# Shaping a minibinder against a ferritin family protein

The starting design was a 67-residue minibinder with three helices, modelled against a ferritin family protein from a Bacillota bacterium. Every structure and binding effect described here was predicted by computer rather than measured.

Target sequence: MGNILKFALQMELDGKNFYHKLALHVKDSSHKKALLSLANDEEKHYHQIKAMLETDLNKDLDTEQLVGLQNVFQEQVFVVDYEQLSIIEIYQLALRFEELSVLFYRELAANSMDKAVKTVFIQLSEEEEMHRLQIWQLIQLLNRPEEWYPYLDL

Starting binder sequence: MAENLDIVRFFLRIARKSEYSAEILWDVMTVNYGLGTEFGSRIKTAEDFIEYLRELAREFEEEERRQ

The predicted pose of the binder on its target:
């Protein structure tokens, strides 16, 4: 459990950096702001988990030695070219990341014996589910033809 | 390392819950983290990805025994 919780910290840092990277490759200011808002939420989650772990351990964590997904699966042979992605494709990447985050925090909650810790992970999974739904809704709106937009039928 | 093995086993538990769970994990690995095209050509199903995770876990288990 301790190794998985430390991994959760790195996963939040990866998420923050991922959303920042996506935002760099988006020209539209409203989409850029949406992606940066997601990055900020990941940073808030990082600090929540870090504070919880440091309280439980009664010591400061050494965050310079965290293990991330990239460290575990270090067989990467190419870099994703974000400049070739449409805004829909960028949000599809974001959607997949949020879907994994929901699954991850649900599994953490299921494996937590401490009720307070379990409650935190349930809340985090619910926050990631809200992100997932918001991104999914954005994708649906972007895929609709203009003649099918609901506001045109009002 | 022991940390890597714990993480791989945790993701194996997630991936084994459903085909959807395995597909999400696979998509994040290949697209978001850029895990190589050699895995993309070999992994065509959720079961292929689960077997990949099992193999990875075995490799980390062997590394632990050598230390």
């Amino acid at each position: 459990m301790g190794n998985i919780l430390k991994f959760a910290l790195q996963m939040e840092l990866d998420g923050k950096n991922f959303y920042h990277k996506l935002a760099l490759h988006v020209k539209d200011s409203s989409h850029k702001k949406a992606l940066l808002s997601l990055a900020n939420d990941e940073e808030k989650h990082y600090h929540q988990i870090k504070a919880m772990l440091e309280t439980d351990l009664n010591k400061d964590l050494d965050t310079e030695q965290l293990v991330g997904l990239q460290n575990v699966f270090q067989e990467q042979v190419f870099v994703v070219d974000y400049e070739q992605l449409s805004i829909i494709e960028i949000y599809q990447l974001a959607l997949r990341f949020e879907e994994l985050s929901v699954l991850f925090y649900r599994e953490l909650a299921a494996n937590s014996m401490d009720k307070a810790v379990k409650t935190v992970f349930i809340q985090l999974s619910e926050e990631e589910e809200m992100h997932r739904l918001q991104i999914w809704q954005l994708i649906q709106l972007l895929n609709r033809p203009e003649e099918w937009y609901p506001y045109l039928d009002l | 390392m022991a940390e890597n093995l714990d993480i791989v086993r945790f993701f194996l538990r997630i991936a084994r819950k459903s085909e959807y769970s395995a597909e999400i994990l696979w998509d994040v690995m290949t697209v978001n983290y850029g895990l190589g095209t050699e895995f993309g050509s070999r992994i065509k199903t959720a079961e292929d990805f689960i077997e990949y995770l099992r193999e990875l876990a075995r490799e980390f288990e062997e590394e632990e025994r050598r230390q």

Helix 1 of the binder laid I7, F10 and F11 across a hydrophobic surface that included target I4, F7 and F104, while binder R13 and K17 formed salt bridges with target E107. Helix 2 followed the target helix bearing L93, R96 and L100. Helix 3 rested Y52, L53 and L56 on target F73. Each trial introduced one or more mutations into the best design so far.

## Contacts along the three helices

Trial 1 combined I7L/I24R/F60M. Binder I7 had nestled among target I4, F7, V67 and V72, and binder I24 had lain against target R96, E99, L100 and L103. Binder F60 had only grazed target V72. The variant's predicted affinity, compared with that of the starting design, was far lower, and it was discarded.

No reliable binding arrangement emerged. A long, charged arginine probably suited neither the target's leucines nor its positive R96, although the other two mutations could also have contributed.

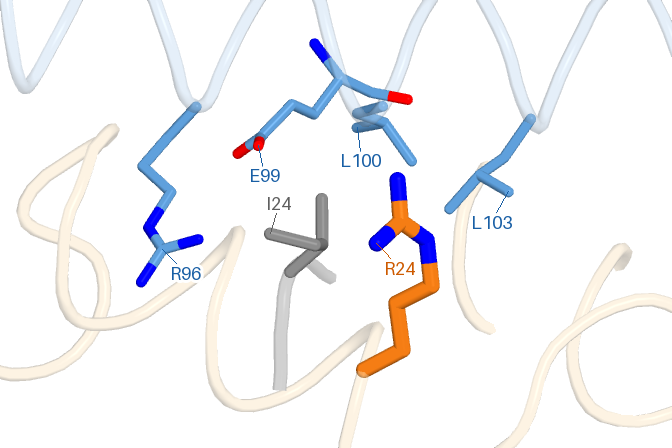
I24R is overlaid on the earlier design's pose, with the old side chain gray, the new one orange and target R96, E99, L100 and L103 blue. Only one of the repeated predictions is pictured each time, with dashes for its possible hydrogen bonds; the discussion ignores those that don't recur across predictions.

Trial 2 introduced R16E/M29F/E63I. Binder M29 had touched target L69 and F73, whereas binder R16 and E63 had made no lasting contact. In predicted binding against the starting design, the advantage went to the variant, which became the best design so far.

Binder F29 kept the methionine's partners, and the other two positions stayed out of contact. Elsewhere, binder N4 gained a hydrogen bond to the backbone of target N71. A rigid ring may have filled the hydrophobic patch better than flexible methionine, but M29F was not tested alone.

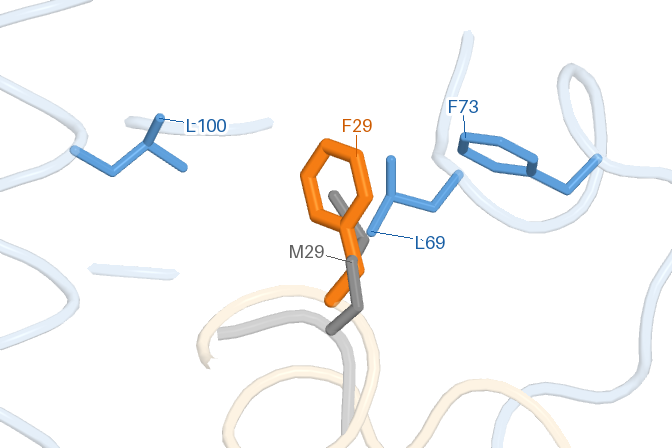
M29F is shown with target L69, F73 and L100.

Trial 3 made the mutation L56I in helix 3, where the leucine had leaned on target F73. The computed call was no real difference, and leucine was retained. Isoleucine reached the same ring, suggesting that this contact did not depend on where the side chain branched.

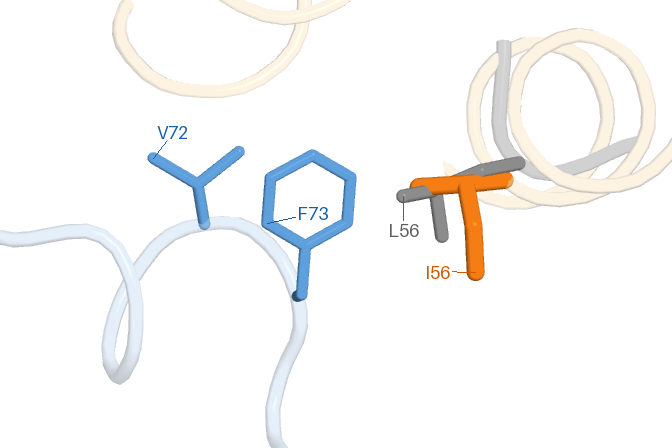
L56I is shown beside target V72 and F73.

Trial 4 tested F11G/K17Y/N32Y. Binder F11 had pressed against target F7 and F104, and binder K17 had paired with target E107. Binder N32 had touched target L93 and hydrogen-bonded to its backbone. Modelled affinity was far lower than that of the best design so far, and the mutations were dropped.

The variant could not be placed with confidence. Losing an aromatic side chain and a salt bridge, while putting glycine into a helix, could account for this, so the trial said little about tyrosine at binder position 32.

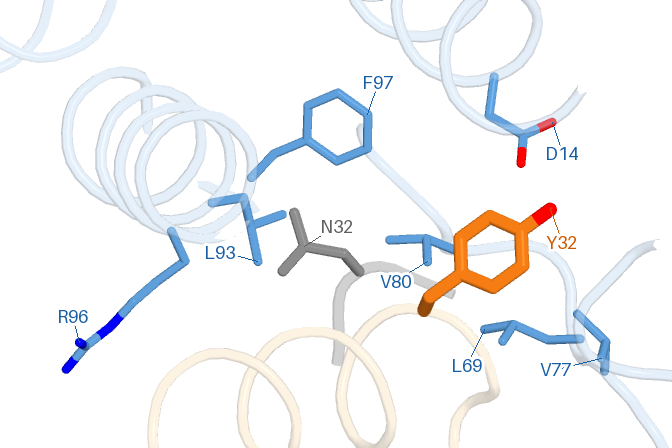
N32Y is overlaid on the earlier design's pose near target D14, V80, L93 and F97.

Trial 5 brought together I7R/F10M/V31A. Binder I7 had occupied the patch around target F7 and V67, binder F10 had contacted target I4, F104, E107 and L108, and binder V31 had met target L93. The predicted binding advantage lay with the best design so far, by a wide margin.

The variant's position was too uncertain to assign contacts. Forcing a charge into the nonpolar surroundings of binder position 7 was a plausible cause, perhaps compounded by the smaller side chains at the other sites.

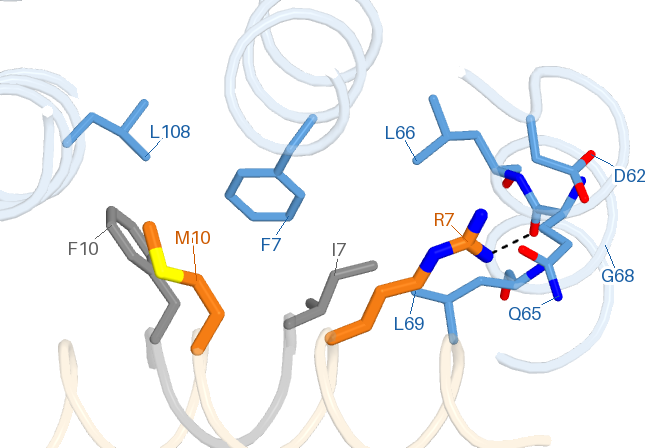
I7R and F10M are shown with target residues including F7, L66, L69 and L108.

Trial 6 returned to the binder leucine resting on target F73, this time with L56F. The prediction called it about even, so leucine again stayed. Phenylalanine preserved that contact, while binder V31 slipped away from target L93. Position 56 apparently accepted several hydrophobic shapes, with no evident reward for a ring.

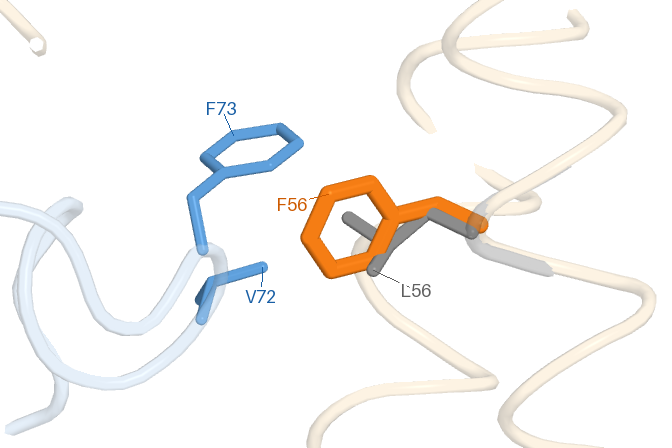
L56F is shown next to target V72 and F73.

## The end of helix 2 and the adjoining loop

Trial 7 made the mutation N32F, replacing the asparagine that had touched target L93 and bonded to its backbone. The variant's predicted affinity was higher than that of the best design so far, and N32F was carried forward.

The new ring lay against target F18, L93 and F97, and its backbone formed a hydrogen bond with target Y82. Burying a large nonpolar side chain among these residues probably more than repaid the loss of the asparagine's hydrogen bond.

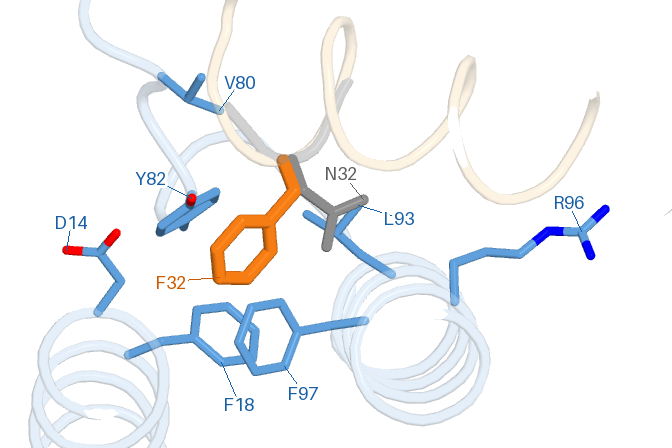
N32F is shown with target residues including F18, Y82, L93 and F97.

Trial 8 combined V28I/F32N/T37S. Binder V28 had contacted target R96, F97 and L100, and binder F32 had held its place against target F18, L93 and F97. Binder T37 by then had no consistent partner. In computed binding, the advantage went to the best design so far, which was kept.

The restored asparagine only brushed target L93, binder I28 no longer reached target F97, and binder S37 remained uninvolved. Removal of the ring was the likeliest cause, given trial 7, though V28I may have added to it.

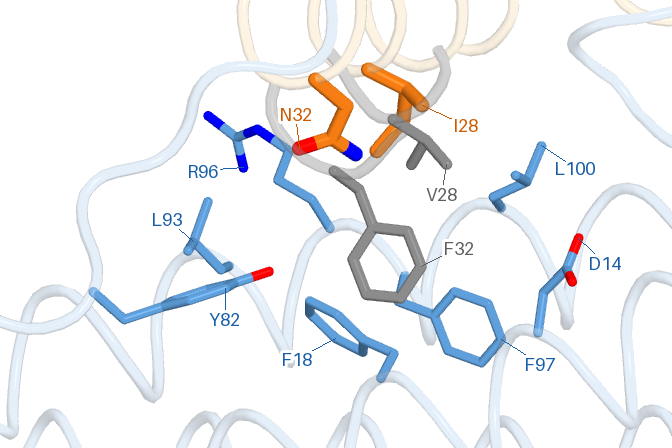
F32N and V28I are shown with target residues including F18, L93, R96, F97 and L100.

Trial 9 introduced F11V/L35Y/L56W. Binder F11 had bridged target F7 and F104, while binder L35, in the loop, and L56 had both touched target F73. The computed call was far worse, and the variant was set aside.

Binder V11 reached target F7 but not F104, and binder W56 stayed on target F73. Binder Y35 hydrogen-bonded to the backbone of target L69 and Q70 and lay against target L69, F73, E75 and V77. Added contacts thus did not ensure a better design. Shrinking binder F11 may have left a gap, or the two bulkier residues may have strained the fit.

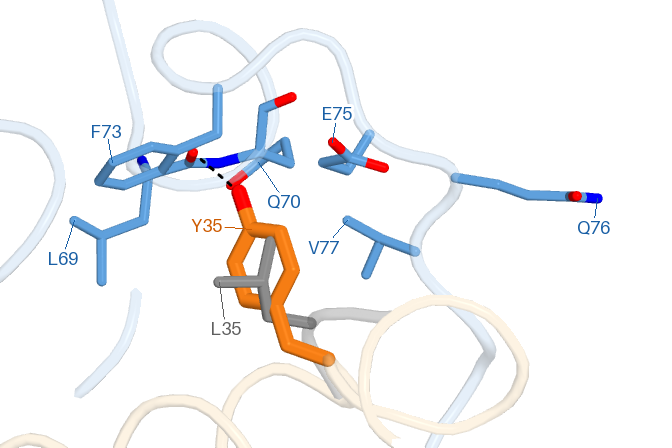
L35Y is shown with target L69, Q70, F73, E75, Q76 and V77.

Trial 10 tested G34M, at a loop glycine whose backbone had hydrogen-bonded to that of target F78. Expected affinity was far lower than for the best design so far, so glycine remained.

No dependable placement was found for the variant. Glycine takes up little room and adopts backbone angles unfavorable to other residues, so methionine may have distorted the turn after helix 2 or crowded the target.

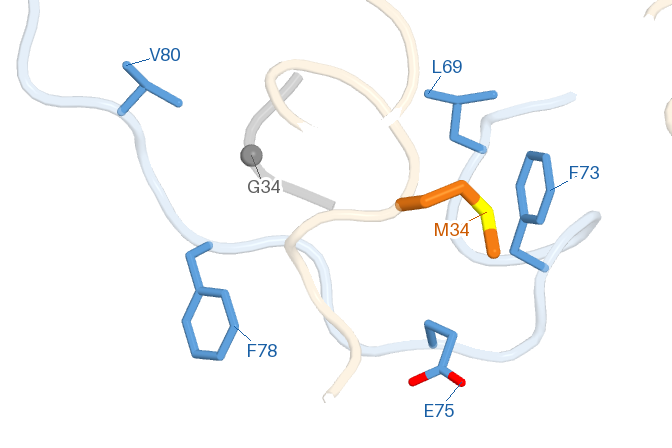
G34M is overlaid on the earlier design's pose near target L69, F73, E75, F78 and V80.

## The target's loop and the surrounding helices

Trial 11 made the mutations D27E/V31T/F60Y. Binder D27 had formed a salt bridge with target R96, binder V31 had touched target L93, and binder F60 had come to rest on target Q74. Against the best design so far, predicted binding favored the variant, and all three mutations were carried forward.

Binder E27 kept the salt bridge, and binder T31 only skimmed target V80 and L93. Binder Y60 hydrogen-bonded to target Q74 and to the backbone of target N71 and V72. The backbone bond to target F78 passed from binder G34 to Y33, and binder Y52 gained a bond to the backbone of target F73. The added hydroxyl of binder Y60 offered a plausible explanation, but its share could not be separated from the others.

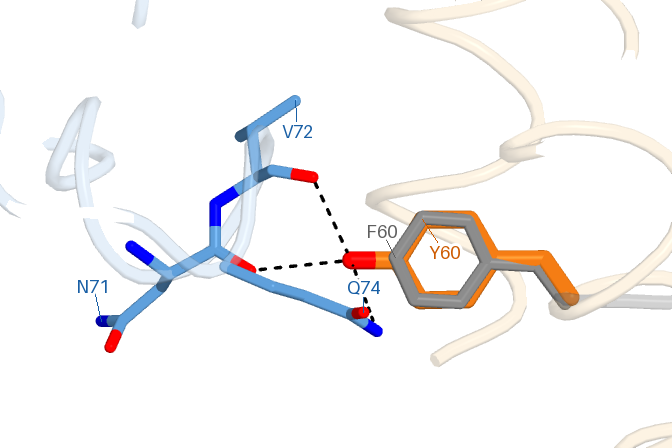
F60Y is shown with target N71, V72 and Q74.

Trial 12 restored three starting residues with E27D/T31V/F32N. Binder E27 had paired with target R96, and binder T31 had made only glancing contact. Binder F32 had sat against target F18, V79 and F97, with a backbone bond to target V80. The modelled call was worse, and the reversions were rejected.

Binder D27 touched target R96 without a salt bridge, while binder V31 and N32 returned to target L93. Binder Y33 also lost its backbone bond to target F78. As in trial 8, the missing ring probably mattered, although the lost charge pair could have contributed.

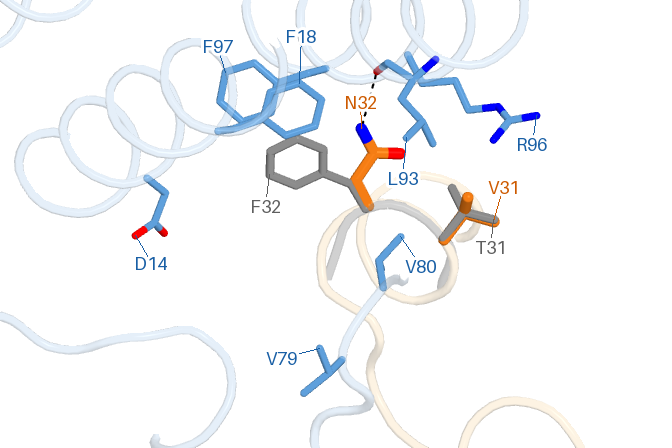
F32N and T31V are shown with target residues including F18, V79, V80, L93 and F97.

Trial 13 introduced Y52I in helix 3. The tyrosine had lain against target F73 and E75, hydrogen-bonding to the backbone of the former and the side chain of the latter. Predicted affinity was lower than that of the best design so far, and tyrosine was kept. Isoleucine made no sustained contact, presumably because it was too short and had no hydroxyl.

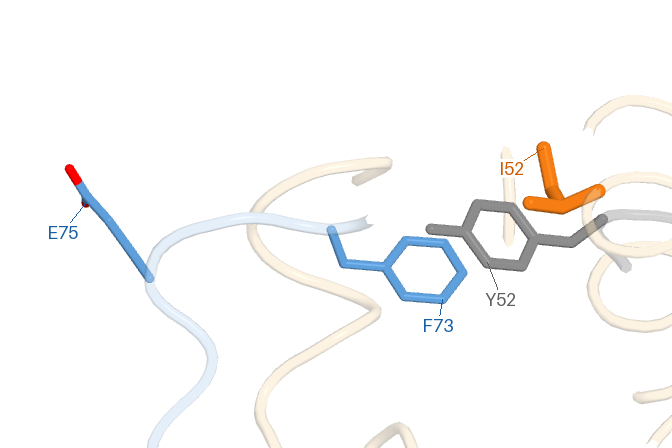
Y52I is shown beside target F73 and E75.

Trial 14 tested Y33H. Binder Y33 had hydrogen-bonded to target D14, nestled against target L69, V77, V79 and F97, and shared a backbone bond with target F78. The advantage in computed binding stayed with the best design so far.

Histidine made only faint contact with target Q76 and F78. Its smaller, more polar ring probably could neither fill the hydrophobic space nor reach target D14.

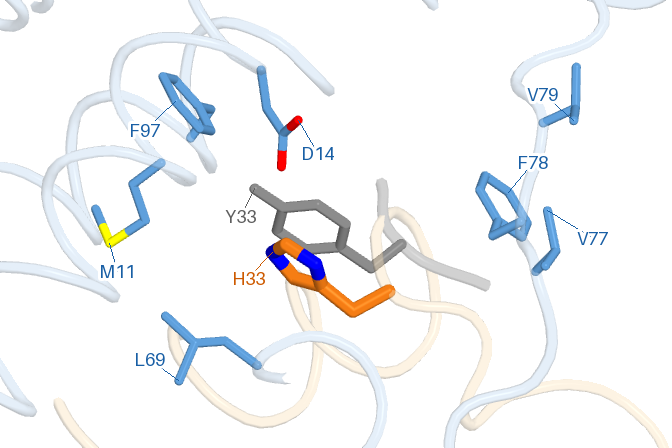
Y33H is shown with target residues including D14, L69, V77, F78, V79 and F97.

Trial 15 made the mutation T45S, at a binder loop position with no regular target partner. The predicted call was essentially no difference, and threonine stayed. Serine was likewise out of contact, so the missing methyl group apparently mattered little.

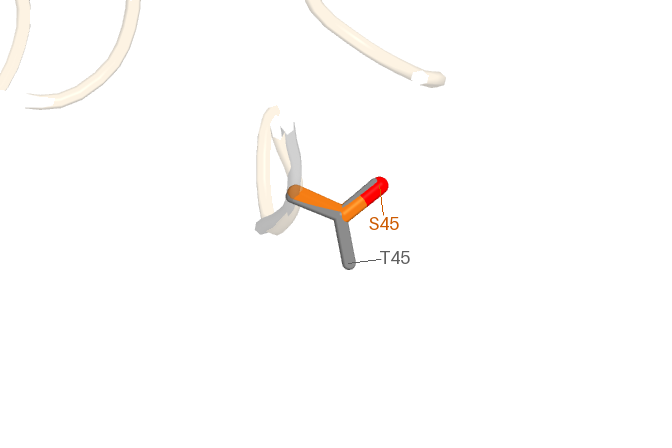
T45S is shown with no target residue near enough to be drawn.

Trial 16 combined I7F/Y20M/F32E. Binder I7 had contacted target N3, I4, F7, V67 and V72, and binder Y20 had bonded to target E99 and touched target L103. Binder F32 had lain against target F18, V79 and F97. Modelled affinity was far lower than that of the best design so far, and the variant was discarded.

No trustworthy arrangement was obtained. Glutamate was probably a poor match for the nonpolar site it inherited, but crowding at binder position 7 or the loss of the tyrosine's hydrogen bond could also have played a part.

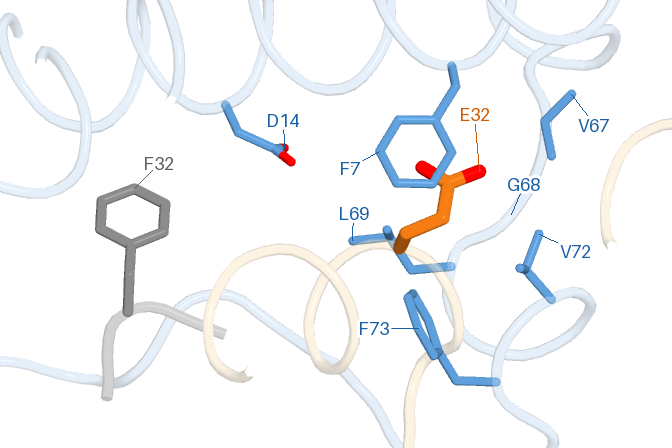
F32E is overlaid on the earlier design's pose, with target residues including F7, D14, L69 and F73.

## What the target wants from a binder

The best design overall came from trial 11 and carried R16E/D27E/M29F/V31T/N32F/F60Y/E63I. It was predicted to bind far better than the starting design, and its interface was modelled with confidence.

Final binder sequence: MAENLDIVRFFLRIAEKSEYSAEILWEVFTTFYGLGTEFGSRIKTAEDFIEYLRELAREYEEIERRQ

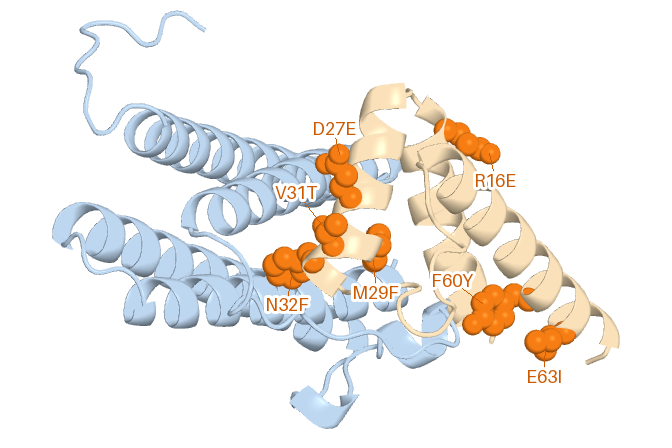
The whole final complex is shown with the target pale blue, the binder pale orange and the side chains that differ from the start as orange spheres.

The predictions favored aromatic residues at the end of binder helix 2 and along helix 3. Single mutations supported binder F32 against target F18 and F97, binder Y33 reaching target D14, and binder Y52 beside target F73 and E75. They also supported keeping glycine at binder position 34. Binder F29, Y60 and E27 appeared in favored designs, but only as parts of combined changes.

The favored designs also retained hydrophobic binder I7, F10, F11 and I24 against the target's helices, with positive side chains facing target E107 and a negative one facing target R96. Binder position 56 tolerated leucine, isoleucine or phenylalanine, and position 45 accepted serine.

The predictions argued against shrinking the aromatic side chains at binder positions 32, 33 and 52. Less directly, because other mutations came with them, they also disfavored small residues at binder position 11 and charged ones at positions 7, 24 and 32.